The target is acylphosphatase from Aminobacterium colombiense: MKKQVRVLITGHVQGIGFRTSVRRAARRLHVTGWVKNNIDGSVEALFQGELTDVNSLLEWCEKGPFLSCVENVESIWQPLLKEFEDFSIHFE

The starting binder is a nanobody, numbered sequentially along its chain: QVQLQESGGGLVQPGGSLRLSCAASGTDDIILGMGWYRQAPGKERELVASITYRGRANYAESVEGRFTISRDNVKNTLYLQMNSLKPEDTAMYYCRDTSGSSWGQGTQVTVSS

Modelled complex:
Amino acid sequence: MKKQVRVLITGHVQGIGFRTSVRRAARRLHVTGWVKNNIDGSVEALFQGELTDVNSLLEWCEKGPFLSCVENVESIWQPLLKEFEDFSIHFE
Amino acid sequence: QVQLQESGGGLVQPGGSLRLSCAASGTDDIILGMGWYRQAPGKERELVASITYRGRANYAESVEGRFTISRDNVKNTLYLQMNSLKPEDTAMYYCRDTSGSSWGQGTQVTVSS
């Protein structure tokens, strides 16, 4: 059964390839959804997938890529309403 | 798209207090992060405070200890309690969700004797 989570990642997490790294990790874990940079310096995401795979991606986010300093990963689980077919980076 | 409406600004003496409100509408989804920004004449817009869905707050150094950000997730409303106001706090104040791209019209705060 697929699950959905909204994620807010704070710390030194922009300008260092975080979004590209999340997309790569998500695709390896068969997690769909999206990731984007927020104007306050945080990174926001939506992850969809099997609970174990989504949890693995959340654990990865706690560490982040080499140059990041992740201070907090906040997750809010939601009902799965719309399924995504891939994992994308949003630039809005 | 999220629609944001600021209110609560006004003219106040130094040392006074104001409480700003920001009502968010136009979405059925949760809004993870929200923040207050300000822009004084001739200056760039700067972050004043931000708050996450679960209530984790962050403040600009210039306002820490004097301002308190809060939110009501049921009403989708963001607040900024501003105490011990100084002339340097004079600015147009804006709210914004951290994931959105639009700004509201803002609410003016003027601190003068």
């Amino acid at each position: 059964m697929k699950k959905q989570v909204r994620v807010l990642i704070t710390g030194h997490v922009q300008g260092i390839g975080f979004r590209t790294s999340v997309r790569r990790a998500a695709r390896r874990l068969h997690v769909t959804g999206w990731v984007k940079n927020n104007i306050d310096g945080s990174v926001e995401a939506l992850f969809q997938g099997e609970l174990t795979d989504v949890n693995s991606l959340l654990e990865w986010c706690e560490k982040g890529p080499f140059l990041s300093c992740v201070e907090n990963v906040e997750s809010i689980w939601q009902p799965l309403l719309k399924e995504f077919e891939d994992f994308s980076i949003h630039f809005e | 798209q999220v629609q944001l409406q600021e209110s609560g600004g006004g003219l106040v003496q130094p040392g006074g207090s104001l409480r700003l409100s920001c009502a968010a509408s136009g979405t059925d989804d949760i809004i993870l992060g929200m923040g207050w920004y300000r822009q004084a004449p001739g200056k760039e817009r700067e972050l004043v405070a931000s708050i996450t869905y679960r209530g984790r707050a962050n403040y600009a150094e210039s306002v820490e200890g004097r301002f308190t950000i809060s939110r009501d997730n049921v009403k989708n409303t963001l607040y900024l309690q501003m105490n011990s106001l100084k002339p340097e706090d004079t600015a147009m104040y804006y709210c914004r969700d951290t994931s959105g791209s639009s700004w509201g019209q803002g609410t003016q705060v003027t601190v003068s004797s």

All structures and binding outcomes here are computed, not measured.

The first step makes the edit Ser50Gly in the binder's CDR2, where the serine only grazes target Asp40. Applied to this binder, Ser50Gly is predicted to be detrimental to binding. The variant cannot be placed on the target with confidence, so contacts offer no explanation, though glycine may loosen the local backbone. The starting design remains the parent, the best design so far, on which the next edit is made.

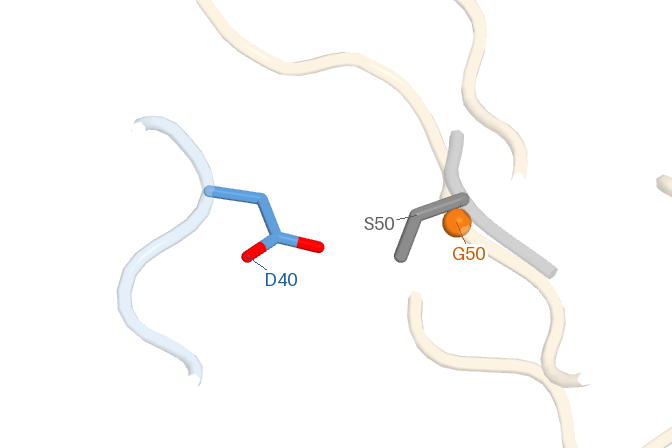
Ser50Gly beside target Asp40, with the old side chain in gray, the new residue in orange and the target in blue. These views use one predicted model apiece and draw its polar contacts as dashes; the description keeps to bonds found in a majority of the models.

The next step pairs Ser50Thr with Gly100Thr in CDR3. The old residues lie at the fringe of target Asp40 and Ile39, respectively. Introduced together, the edits give an improved predicted affinity, and both are carried forward. The threonines make equally faint contact, so the interface does not explain the gain. Their branched side chains may steady the binder, but neither can be credited alone.

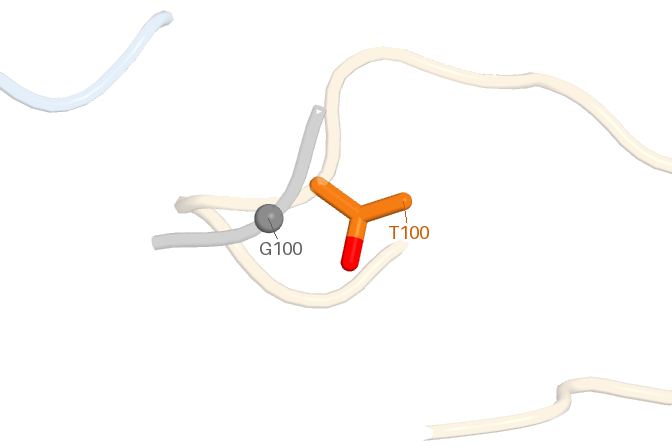
Gly100Thr, with no target residue near enough to be drawn.

Thr98Leu replaces a CDR3 threonine that hydrogen-bonds to target Asn38, rests against Asn38 and Asp40, and shares a backbone-to-backbone hydrogen bond with Ile39. The variant is predicted to be strongly affinity-enhancing and becomes the parent. Leucine gives up the Asn38 bond, keeps the backbone pairing and lies against Ile39 and Asp40, while binder Ser99 gains a backbone hydrogen bond to target Lys36. Covering the nonpolar Ile39 is probably worth more than the lost polar bond.

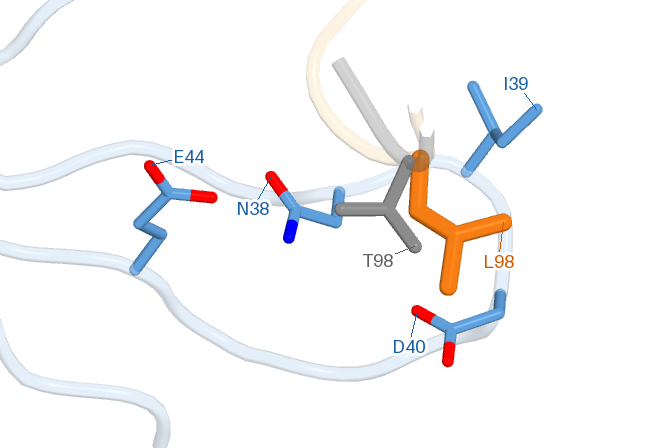
Thr98Leu among target Asn38, Ile39, Asp40 and Glu44.

Tyr53Phe and Arg54Phe come together in CDR2. Both old residues touch target Ile76 and hydrogen-bond through their backbones to Glu74; the arginine also leans on Glu74 and bonds to the backbone of target Ser75. The pair is predicted to be highly detrimental to binding and is dropped. Phe53 still meets Ile76, Phe54 spreads over target Leu8, Glu74, Ser75 and Ile76, and binder Arg56 gains a salt bridge to Glu74. However, the old residues' hydrogen bonds vanish, as does one from binder Thr52 to Glu74, and CDR1 loses some packing. The new contacts apparently cannot replace that polar network.

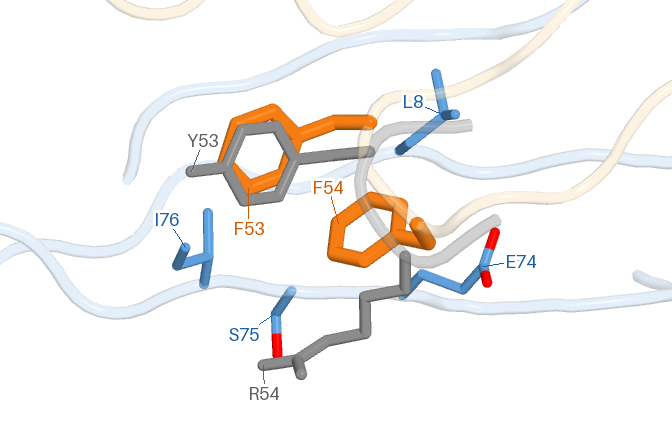
Tyr53Phe and Arg54Phe with target Leu8, Glu74, Ser75 and Ile76.

Another step combines Asp29Trp in CDR1 with Ser99Thr in CDR3. Asp29 forms a salt bridge with target Arg6 and a hydrogen bond to Gln78, while Ser99 sits against target Lys36 and bonds to it through the backbone. These edits give a severely compromised predicted affinity, so the parent stays. No reliable bound structure emerges. Losing the salt bridge is a plausible cause, but so is crowding at position 99.

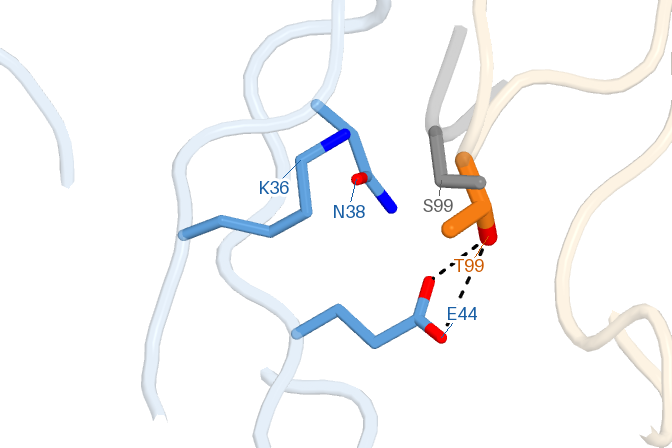
Ser99Thr near target Lys36, Asn38 and Glu44.

Leu32Phe enlarges a CDR1 leucine that lies across target Arg6, Val7, Leu8 and Glu44. The variant is computed to be strongly affinity-lowering and is set aside. Phenylalanine keeps those neighbors and reaches target Glu74 and Ile76, and binder Ser99 gains a hydrogen bond to Glu44. The contacts do not explain the loss, though the rigid ring may fit with strain. Touching more of the target need not mean fitting it better.

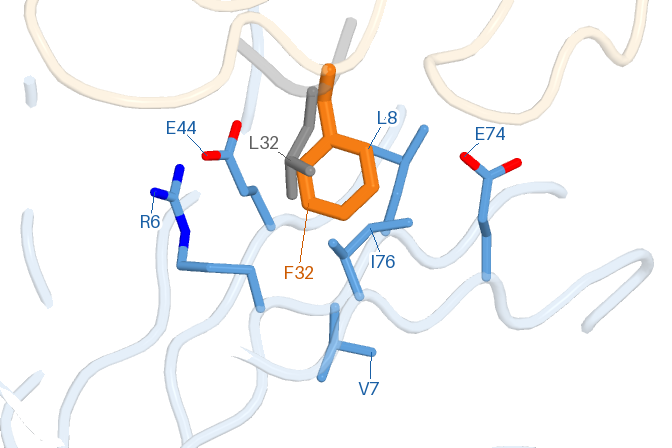
Leu32Phe with target Arg6, Val7, Leu8, Glu44, Glu74 and Ile76.

Also in CDR1, Ile30Trp changes a residue that nestles against target Arg6 and Ile76. Applied to the parent, it is predicted to be very harmful to binding and is not kept. The variant has no dependable placement on the target; the indole ring may simply be too large for the space isoleucine fills.

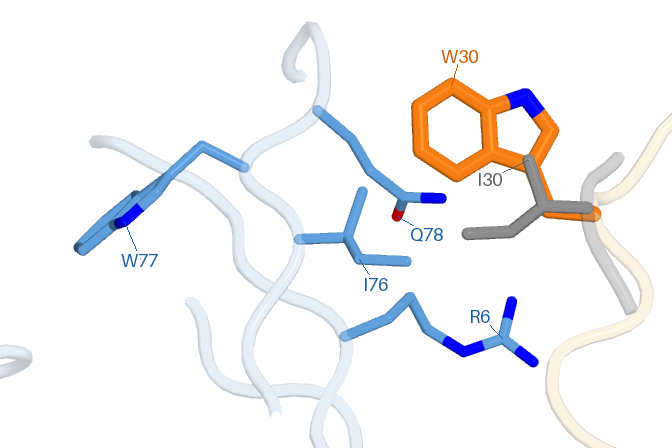
Ile30Trp with target Arg6, Ile76, Trp77 and Gln78.

Ile30Glu and Ser99Gln alter the same isoleucine along with the serine that contacts target Lys36. Introduced into the binder, they give a much weaker predicted affinity, and both are discarded. The modelled complex is too uncertain to read. A charge may be unwelcome beside target Ile76, even with Arg6 nearby, or glutamine may be too long for position 99.

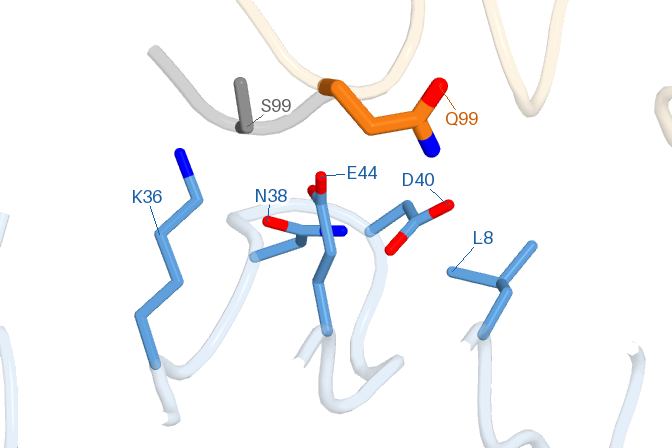
Ser99Gln with target Leu8, Lys36, Asn38, Asp40 and Glu44.

Within CDR3, Ser99Asp accompanies Ser101Asn. In the parent, the first serine bonds to target Lys36 and the second to target Glu92. This variant is predicted to be sharply affinity-lowering, leaving the parent unchanged. Its binding geometry is unresolved. Aspartate might be repelled by target Glu44, but the change at position 101 could matter as much.

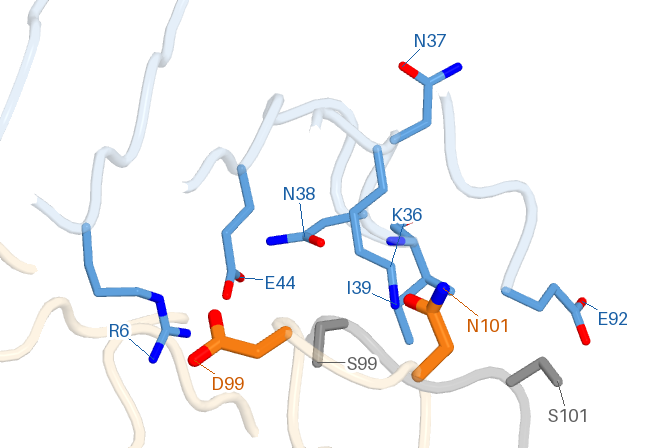
Ser99Asp and Ser101Asn laid onto the parent's pose, with target residues including Lys36, Asn38, Glu44 and Glu92.

Arg56Glu reverses the charge of a CDR2 residue that rests on target Asn72. The edit is expected to be detrimental to binding and is not adopted. Glutamate does form a hydrogen bond to Asn72, but it also brings negative charge toward target Glu74, which may outweigh that bond.

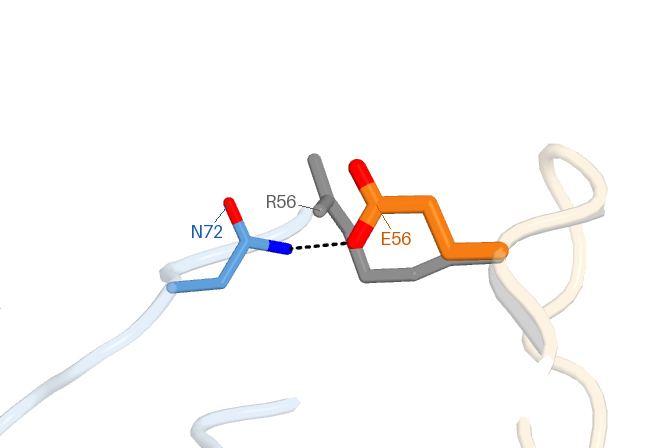
Arg56Glu beside target Asn72.

Ile30Gln puts a neutral, polar side chain where isoleucine meets target Arg6 and Ile76. It gives a compromised predicted affinity, and isoleucine stays. Gln30 hydrogen-bonds to target Gln78 and, through its backbone, to Arg6, but the old packing is gone. In CDR2, Thr52 settles against target Glu74 while Tyr53 loses its backbone bond to it. The added hydrogen bonds seem a poor trade for nonpolar contact.

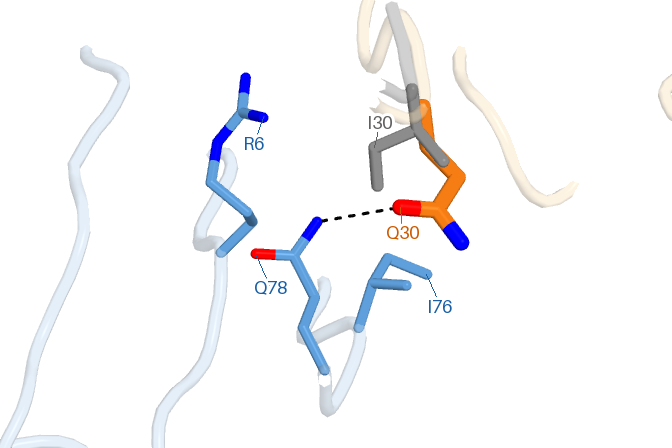
Ile30Gln with target Arg6, Ile76 and Gln78.

Ile30Ser places a small polar residue at that same spot by target Arg6 and Ile76. The variant is computed to be affinity-lowering and is dropped. Serine makes the backbone bond to Arg6 without the packing, and CDR2 shows the same changes as with glutamine. Taken together, the edits at position 30 suggest a preference for a medium-sized aliphatic side chain.

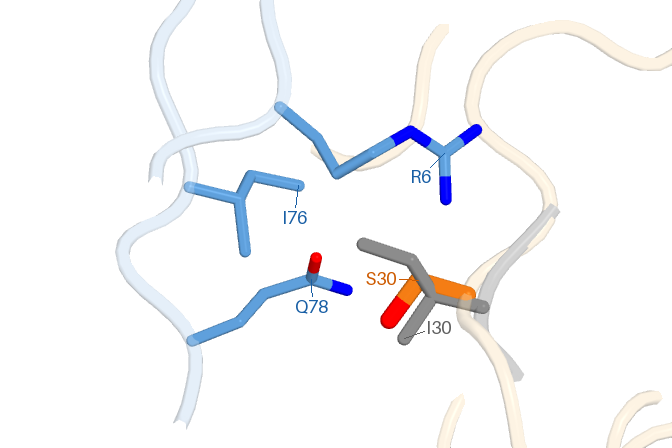
Ile30Ser with target Arg6, Ile76 and Gln78.

Gly33Ala adds a methyl group in CDR1, where glycine scarcely reaches target Leu8. Applied to the parent, it is predicted to be beneficial for binding and is carried forward. Alanine now presses against Leu8, although binder Tyr53 loses its backbone bond to target Glu74. The methyl probably fills a small nonpolar gap and may also stiffen the backbone.

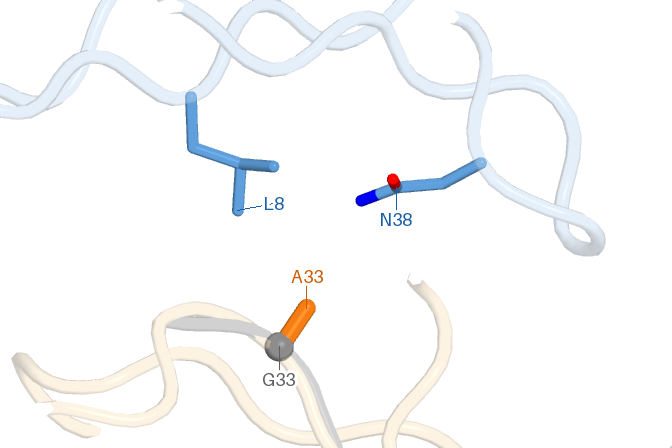
Gly33Ala with target Leu8 and Asn38.

Arg96Lys keeps the positive charge of a CDR3 residue that lies against target Ile39. The edit gives an improved predicted affinity and joins the parent. Lysine only brushes Ile39, and the binder's framework Tyr37 loses its contact there too, while Tyr53 recovers its bond to target Glu74. Local contacts do not account for the gain; the slimmer side chain may let the binder seat better overall.

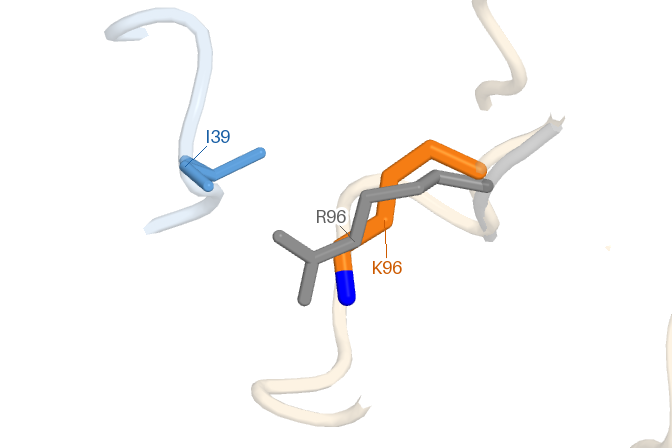
Arg96Lys beside target Ile39.

Leu32Pro changes the CDR1 leucine that spans target Arg6, Val7, Leu8 and Glu44. The variant is predicted to be strongly affinity-lowering, and the parent stands. No trustworthy complex is obtained, so the new contacts are unknown. Proline may distort the backbone and, like phenylalanine, fail to match leucine's shape.

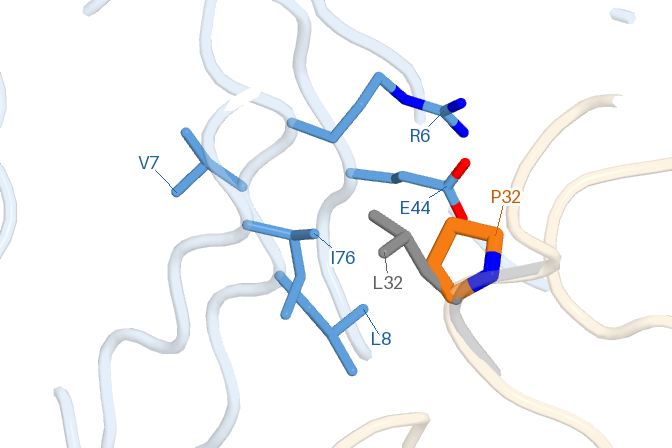
Leu32Pro laid onto the parent's pose, with target Arg6, Val7, Leu8, Glu44 and Ile76.

Leu98Tyr replaces the CDR3 leucine that now covers target Asn38, Ile39 and Asp40 and pairs with the Ile39 backbone. Applied to the parent, it is predicted to be highly detrimental to binding, so leucine is retained. Tyrosine touches the same residues but exchanges the Ile39 pairing for a backbone bond to target Lys36. Binder Ser99 trades its Lys36 bond for one to target Glu44, and binder Tyr53 loses its bond to Glu74. The larger ring likely pushes CDR3 out of position.

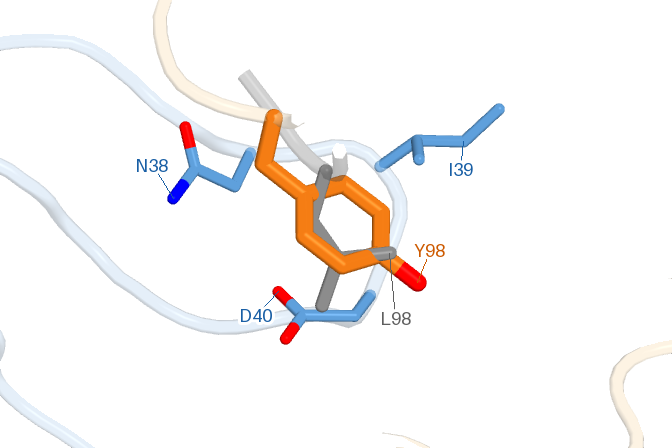
Leu98Tyr with target Asn38, Ile39 and Asp40.

The best design overall carries Gly33Ala, Ser50Thr, Arg96Lys, Thr98Leu and Gly100Thr, and is predicted to bind far better than the starting nanobody: QVQLQESGGGLVQPGGSLRLSCAASGTDDIILAMGWYRQAPGKERELVATITYRGRANYAESVEGRFTISRDNVKNTLYLQMNSLKPEDTAMYYCKDLSTSSWGQGTQVTVSS

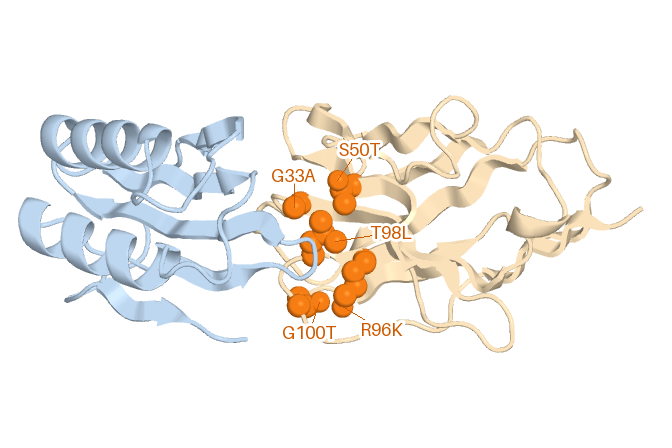
The whole final complex, with the target in pale blue, the binder in pale orange and the side chains that differ from the start as orange spheres.

Against this target, the predictions favor well-fitted aliphatic side chains in the binder: Leu98 on target Ile39, Ile30 against Arg6 and Ile76, Leu32 across Arg6, Val7, Leu8 and Glu44, and a small Ala33 on Leu8. Lysine at binder position 96 and the threonine pair at 50 and 100 are also favored, for less clear reasons.

The favored designs surround this packing with polar contacts. Binder Asp29 supplies a negative charge for target Arg6; binder Thr52, Tyr53 and Arg54 hydrogen-bond along the target strand at Glu74 and Ser75; and the backbones of binder Leu98 and Ser99 hold target Ile39 and Lys36. Keeping Asp29, Tyr53, Arg54 and Ser99 looks prudent, although each is edited only in combination.

The predictions argue against aromatic rings at binder positions 30, 32 and 98, polar side chains at 30, proline at 32, glycine at 50, glutamate at 56, and paired phenylalanines at 53 and 54.